The target is the acyl-coenzyme A thioesterase THEM4 from Desulfatibacillum, possibly just one domain of it. The binding site brings together its N-terminal loop, a nearby strand and turn, the end of an internal helix and the C-terminal helix. The binder is a nanobody, numbered sequentially along its chain rather than by an antibody scheme.

Target sequence: MEETQRIPLPNLEGYNCFACGSANPIGLHMHFFLEGDKVVSDLVLDQNLAGWENLVHGGIISTLMDEIVGWTVITLKRKFFVTRSLNIRYLRPIPVGSKVRVQGKFRSESENGRATIDALLLGPDGRKSATGKAEVAFLSEKRIKEIPQSHQKDMNWLFEQLEIAFNKSALSE

Starting nanobody: DVQLQESGGGLVQAGGSLRLSCAASGSILSLVPIGWWRQAPGKEREFVARILGNDNIKLADSVKGRFTISIDSAENTLALQMNRLKPEDTAVYYCFAYKDRNYWGQGTQVTVSS

Here is the predicted structure of the unmutated complex.
Amino acid sequence: MEETQRIPLPNLEGYNCFACGSANPIGLHMHFFLEGDKVVSDLVLDQNLAGWENLVHGGIISTLMDEIVGWTVITLKRKFFVTRSLNIRYLRPIPVGSKVRVQGKFRSESENGRATIDALLLGPDGRKSATGKAEVAFLSEKRIKEIPQSHQKDMNWLFEQLEIAFNKSALSE
Amino acid sequence: DVQLQESGGGLVQAGGSLRLSCAASGSILSLVPIGWWRQAPGKEREFVARILGNDNIKLADSVKGRFTISIDSAENTLALQMNRLKPEDTAVYYCFAYKDRNYWGQGTQVTVSS
Repeated sequence: MEETQRIPLPNLEGYNCFACGSANPIGLHMHFFLEGDKVVSDLVLDQNLAGWENLVHGGIISTLMDEIVGWTVITLKRKFFVTRSLNIRYLRPIPVGSKVRVQGKFRSESENGRATIDALLLGPDGRKSATGKAEVAFLSEKRIKEIPQSHQKDMNWLFEQLEIAFNKSALSE
Repeated sequence: DVQLQESGGGLVQAGGSLRLSCAASGSILSLVPIGWWRQAPGKEREFVARILGNDNIKLADSVKGRFTISIDSAENTLALQMNRLKPEDTAVYYCFAYKDRNYWGQGTQVTVSS
């Protein structure tokens, strides 16, 4: 039985994104890998992320779901998009200090430029703590030109880093 | 496990055309990415082309304008159309896919004579 080969995805060095940016001092600093058909991120949710009692705030869980959805689309489609909806079911509480895994899986794409992504948060016991279902819309060339030029540059840079990461993985044993 | 089998290699004169095909076991659209690499004698394998789904294509600079990559989802095959072939395109061409790990075909020889 051969082990799954995971592909490390690029880090967004210097970015202030709350979820994945390395420069945000209060951010989650998520790191991502491709494992088979799923984008995954493993992290410890420390006490500063608390909501009620010693449980992780539901908004943090929502942030994890939103971010894994975006990285799933970026990694597997390499297209500009917006998230149109994210529906989350919270199943089990997560104590602060827990190591969790969030994962995203691309489900389908329609002719009208819409796609669906499933998200799953696994708690410290490996059980489902939350599930999510997102719809995204891919941007037309016209809409892409309307977003800030710095954002366009950053995304195109990320697409190139993904090419490099995948090609490097192809040659590794 | 994914099985990849190339076909369509052979000998062709410079300026000619050749079409390679890669048959995949299981759904080819589940392979992200699937594509072509090549290896000339004494050199390392080099990237040629890859496709994500059926519409996001990347080609190496050395083959842009001459090579076209496509998926036939009904036949579950990947194709590489090679036009205006040059002697430097001579290599073993490998089908490559990622699913849970790297999968490579056995390779098919392409030889371009002057």

All structures and changes in binding described here are computed predictions, with no experiment behind them. Each variant is made from, and compared with, the best design so far.

## Variant 1: P33G

Problem: The binder's Pro33, in CDR1, rests against the target's Phe166. What does P33G do?

Solution: It is predicted to stabilize the complex and is carried forward. Gly33 makes no steady contact, but the binder's Val32 shifts from the target's Leu76 to Asp37, its Leu52 reaches Leu76, and its Asp55 forms a salt bridge with Lys77. Removing proline's rigid ring may let the loops settle better.

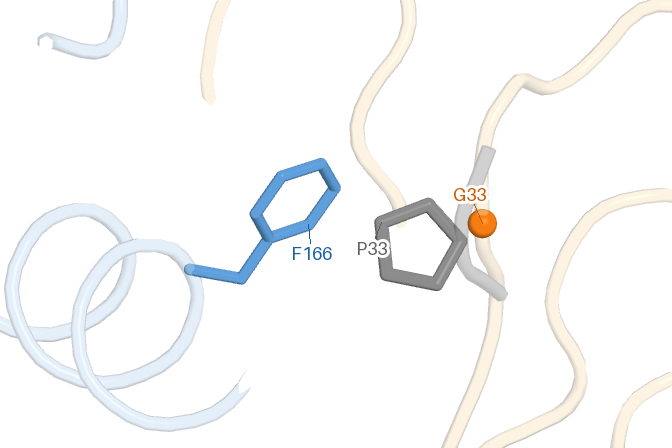
P33G beside the target's Phe166, with the old side chain gray, the new one orange and target residues blue. Here and below, any dashes link polar atoms that lie close in one sampled model; the text follows the consensus of the predictions, so the two can differ.

## Variant 2: G53L+D100N

Problem: Gly53 in CDR2 hydrogen-bonds through its backbone to the target's Lys77, and Asp100 in CDR3 pairs backbones with the target's Gln5. How does G53L+D100N fare?

Solution: The modelled interface improves, and both mutations are kept. Leu53 packs against the target's Leu76 and Phe106, while Asn100 retains the backbone pairing and hydrogen-bonds to Glu2. Burying nonpolar surface and removing a negative charge near the acidic N-terminus could each help, but their effects cannot be separated.

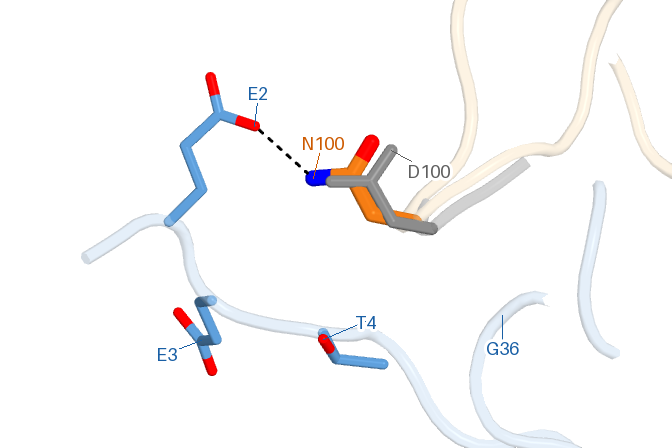
D100N with the target's Glu2, Glu3, Thr4 and Gly36.

## Variant 3: Y103F

Problem: Tyr103 in CDR3 only grazes the target's Glu2. Does removing its hydroxyl with Y103F matter?

Solution: Predicted binding is about the same, and Tyr103 stays. Phe103 has no lasting target contact, so the hydroxyl probably contributes little.

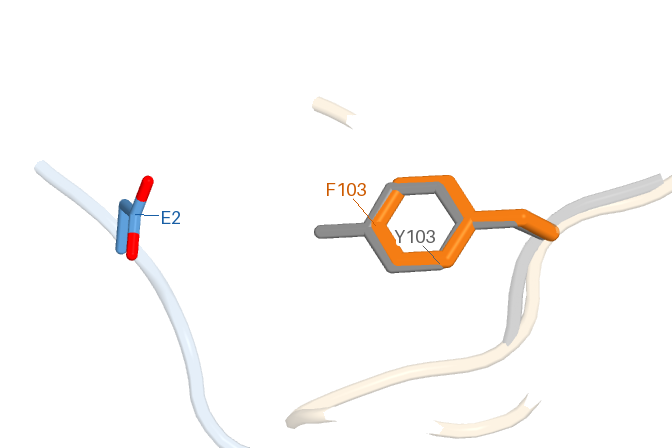
Y103F near the target's Glu2.

## Variant 4: R50Y+Y98H

Problem: Arg50 in CDR2 forms a salt bridge with the target's Glu163, though it lies near the like-charged Arg78. Tyr98 in CDR3 packs against the target's Ile7, Leu34 and Gly36 and hydrogen-bonds to the backbones of Gln5 and Gly36. What follows from R50Y+Y98H?

Solution: The pair is expected to reduce affinity sharply and is dropped. Both new side chains lie against the target's Phe166, leaving the salt bridge and Tyr98's network behind. Either loss could be responsible.

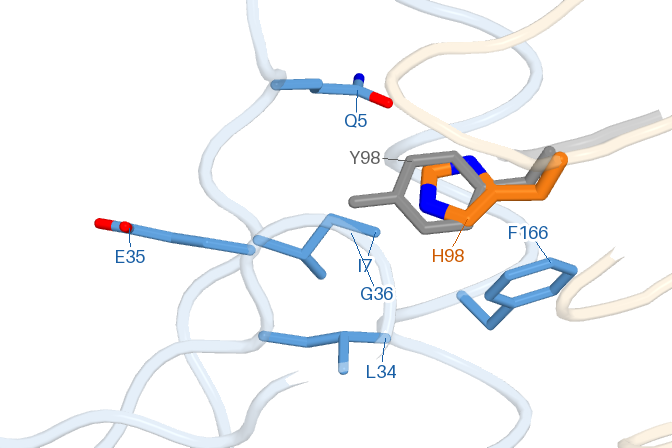
Y98H with the target's Gln5, Ile7, Leu34, Glu35, Gly36 and Phe166.

## Variant 5: L52E

Problem: Leu52 in CDR2 sits among the target's Leu76, Arg78 and Phe166. What happens when L52E puts a charge there?

Solution: This variant is predicted to bind far worse and is set aside. Glu52 forms a salt bridge with Arg78 but also approaches the target's negative Glu163, and the binder's Asp55 and Asn56 lose their bonds to Lys77. The new ion pair apparently cannot replace leucine's nonpolar packing.

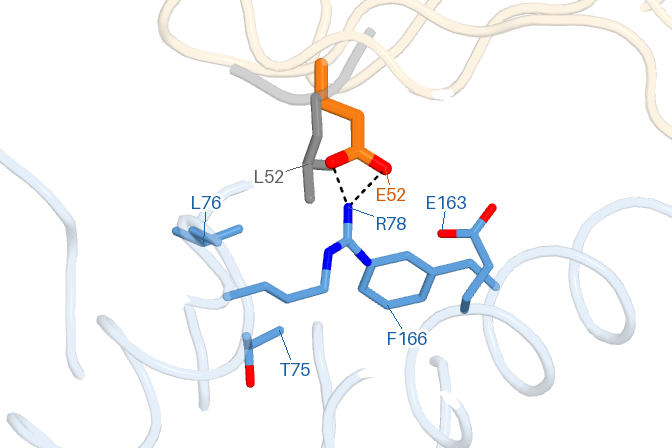
L52E among the target's Leu76, Arg78, Glu163 and Phe166.

## Variant 6: L52Y

Problem: L52Y offers an aromatic ring to Leu52's partners, the target's Leu76, Arg78 and Phe166. How does it compare?

Solution: The modelled interface deteriorates greatly, so leucine remains. Tyr52 touches Arg78 and Phe166 but not Leu76, and the binder's Asn56 stops packing against Arg78. The spot seems to need leucine's size and shape as well as its nonpolar character.

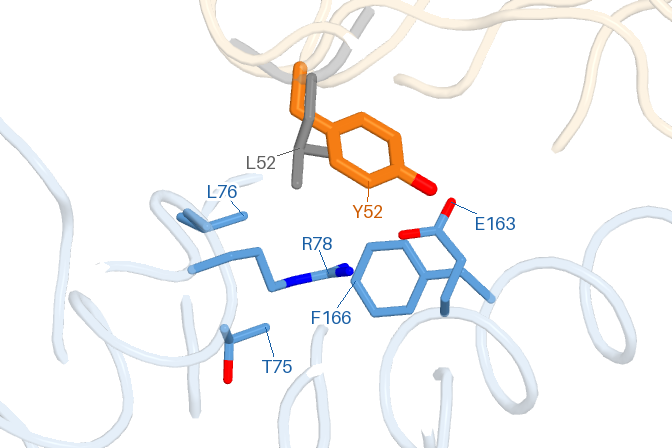
L52Y among the target's Leu76, Arg78, Glu163 and Phe166.

## Variant 7: N102Q

Problem: Asn102 in CDR3 hydrogen-bonds to the target's Gln5 and the backbone of Ser169. What is the effect of N102Q, which is one methylene longer?

Solution: It is predicted to destabilize the complex severely and is not kept. Gln102 instead touches the target's Ala170 and bonds to the backbone of Ser172, while the binder's Leu52 loses Leu76 and Arg78. Asparagine's reach likely suits bridging the target's two terminal regions.

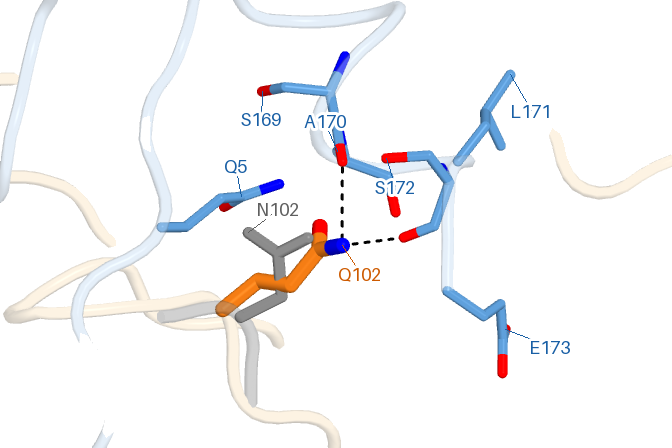
N102Q with the target's Gln5, Ser169, Ala170 and Ser172.

## Variant 8: N102G

Problem: N102G removes the side chain that links the target's Gln5 and Ser169. What results?

Solution: This is expected to hurt a great deal, and Asn102 stays. Gly102 merely brushes the target's Gln5 and Glu173. Since both longer and shorter replacements lose the bridge, those hydrogen bonds probably help position the nanobody.

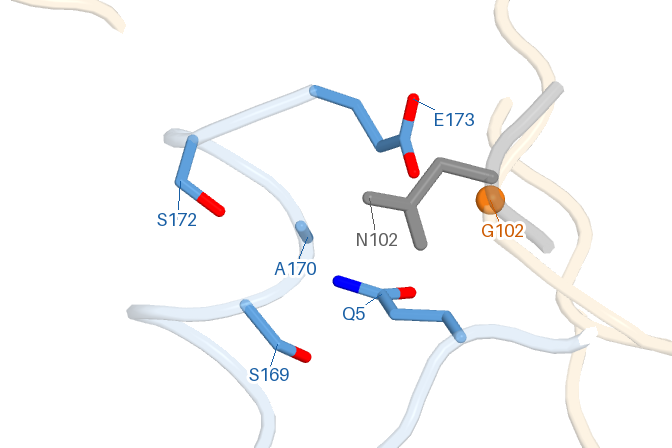
N102G with the target's Gln5, Ser169, Ala170 and Glu173.

## Variant 9: S30K

Problem: Ser30 in CDR1 has no steady target contact. Does adding a charge with S30K change anything?

Solution: Expected affinity is essentially unchanged, and the best design so far stands. Lys30 finds no stable partner either, presumably because it lies outside the interface.

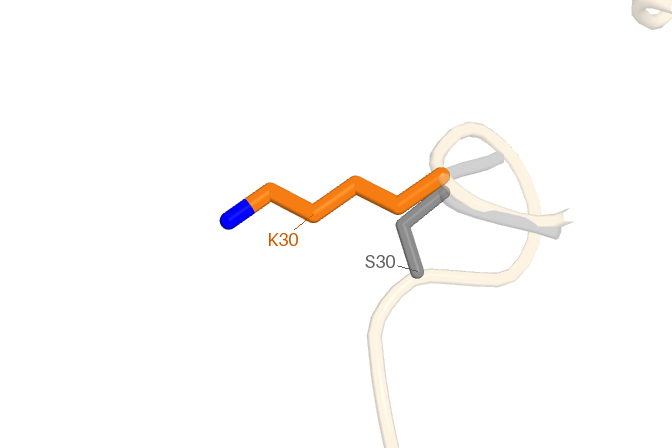
S30K, with no target residue close enough to be drawn.

## Variant 10: Y98I+N100L

Problem: Tyr98 engages the target's Gln5, Ile7, Leu34 and Gly36, while Asn100 bonds to Glu2 and Gln5. How does CDR3 take the nonpolar pair Y98I+N100L?

Solution: A large loss of affinity is predicted, and neither mutation is retained. Ile98 lies against the target's Phe166 instead, and Leu100 keeps only the backbone pairing with Gln5. Losing Tyr98's network is a plausible cause, though the change at 100 may share the blame.

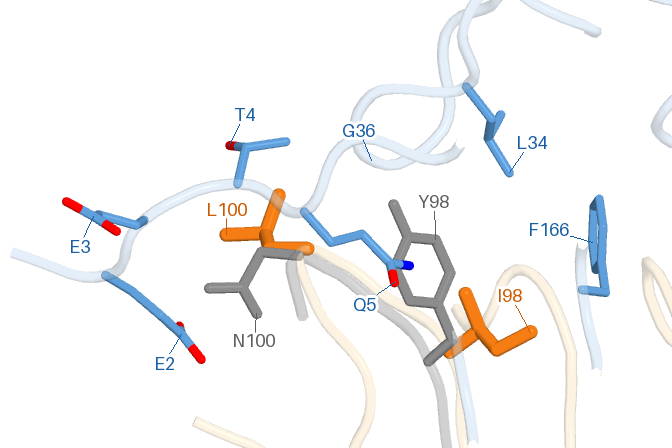
Y98I+N100L with the target's Glu2, Gln5, Leu34, Gly36 and Phe166.

## Variant 11: V32A+L52Q

Problem: Val32 in CDR1 touches the target's Asp37, and Leu52 contacts Leu76, Arg78 and Phe166. What does V32A+L52Q do?

Solution: The variant is predicted to bind much worse and is discarded. Its placement on the target is too uncertain for contacts to be read. The other replacements of Leu52 make L52Q a suspect, but V32A is not tested alone.

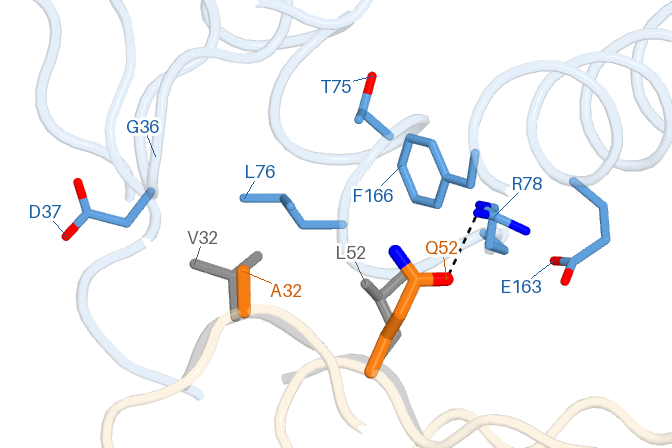
V32A+L52Q with the target's Asp37, Leu76, Arg78 and Phe166.

## Variant 12: R101S

Problem: Arg101 in CDR3 makes only glancing contact with the target's Glu3 and Gln5. What comes of R101S?

Solution: It is expected to hurt, so arginine stays. Ser101 skims Gln5, and the binder's Tyr98 loses its bond to that residue's backbone. Direct contacts explain little here, but a positive charge may suit the target's acidic N-terminus.

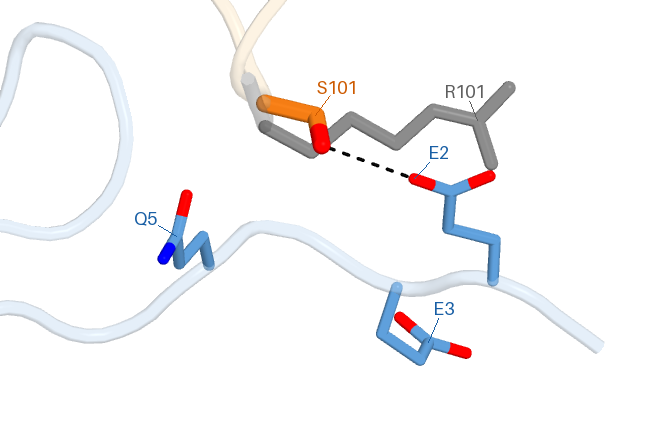
R101S near the target's Glu2, Glu3 and Gln5.

## Variant 13: F96I+N100Y

Problem: In CDR3, Phe96 packs against the target's Ala170, and Asn100 bonds to Glu2 and Gln5. How does F96I+N100Y fare?

Solution: The modelled interface deteriorates markedly, and the pair is dropped. Ile96 still touches Ala170, and Tyr100 keeps the backbone pairing but loses Glu2. The binder's Tyr98 also lets go of Gln5, and its Leu52 of Leu76. Either size change might unsettle the fit.

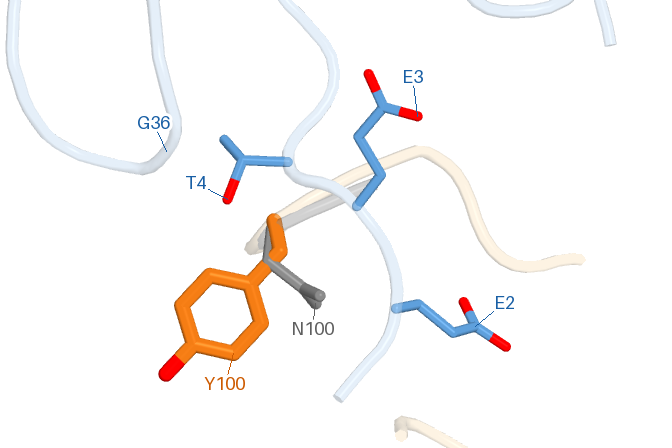
N100Y with the target's Glu2, Glu3, Thr4 and Gly36.

## Variant 14: K58Y+K99Y

Problem: Lys58 in CDR2 forms a salt bridge with the target's Glu160 and touches Glu163. Lys99 in CDR3 just grazes the target's Gly36 and Asp37. What is the effect of K58Y+K99Y?

Solution: The pair is expected to reduce affinity, and both lysines remain. Tyr58 packs against Arg78 and Glu163 without the salt bridge, while Tyr99 hardly reaches Gly36. Losing positive charge near acidic residues is a likely cost, though neither mutation is isolated.

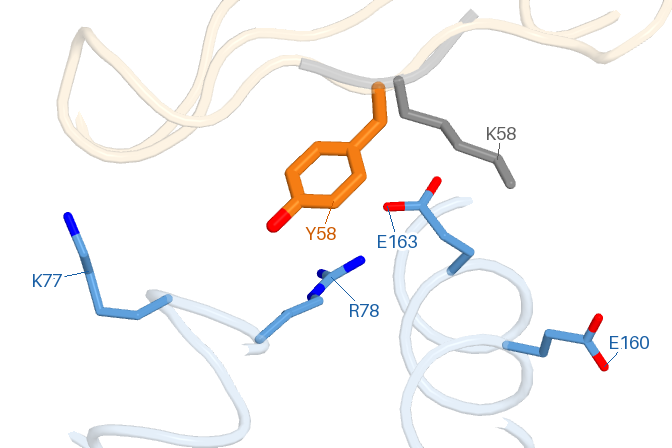
K58Y with the target's Lys77, Arg78, Glu160 and Glu163.

## Variant 15: G33I

Problem: Gly33 in CDR1 makes no steady contact with the target. What happens when G33I gives it a branched side chain?

Solution: The mutation is predicted to stabilize the complex and is kept. Ile33 packs against the target's Phe166. The binder's Trp37 now hydrogen-bonds to Asn167, its Tyr98 bonds to the backbone of Leu34, and its Trp104 reaches Leu171. Isoleucine probably restores the packing that proline offered, without constraining the backbone as tightly.

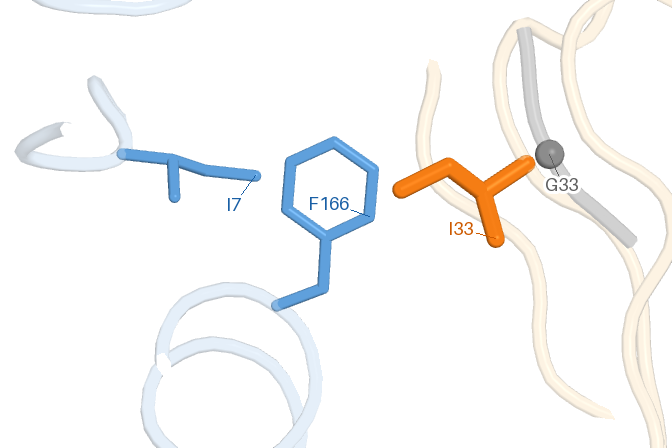
G33I beside the target's Ile7 and Phe166.

## The resulting design

The best design overall carries P33I+G53L+D100N. It is predicted to bind far better than the starting nanobody, with a confidently modelled interface.

Final nanobody: DVQLQESGGGLVQAGGSLRLSCAASGSILSLVIIGWWRQAPGKEREFVARILLNDNIKLADSVKGRFTISIDSAENTLALQMNRLKPEDTAVYYCFAYKNRNYWGQGTQVTVSS

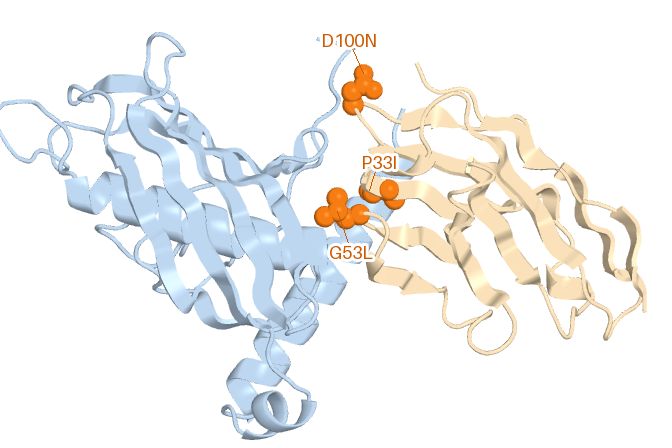
The final complex, with the target pale blue, the binder pale orange and side chains that differ from the start as orange spheres.

## What this target wants

The predictions favor aliphatic packing at the binder's positions 33 and 52: isoleucine against the target's Phe166, and leucine among Leu76, Arg78 and Phe166. In CDR3 they favor Asn102 bridging the target's Gln5 and Ser169, with Arg101 beside the acidic N-terminus.

Other preferences rest on paired mutations and are less certain. The binder's Tyr98 supplies a ring and hydrogen bonds around the target's Gln5, Ile7, Leu34 and Gly36. Its Leu53 covers Leu76 and Phe106, and its Asn100 offers a neutral amide to the N-terminal loop. Its Arg50 and Lys58 pair with Glu163 and Glu160, while its Phe96 and the framework's Trp37 and Trp104 lie against the target's C-terminal helix.

The predictions argue against proline at binder position 33, an acidic or bulky aromatic residue at 52, lengthening or removing the side chain at 102, and trading away the positive charges. Positions 30 and 103 appear indifferent to the changes tried.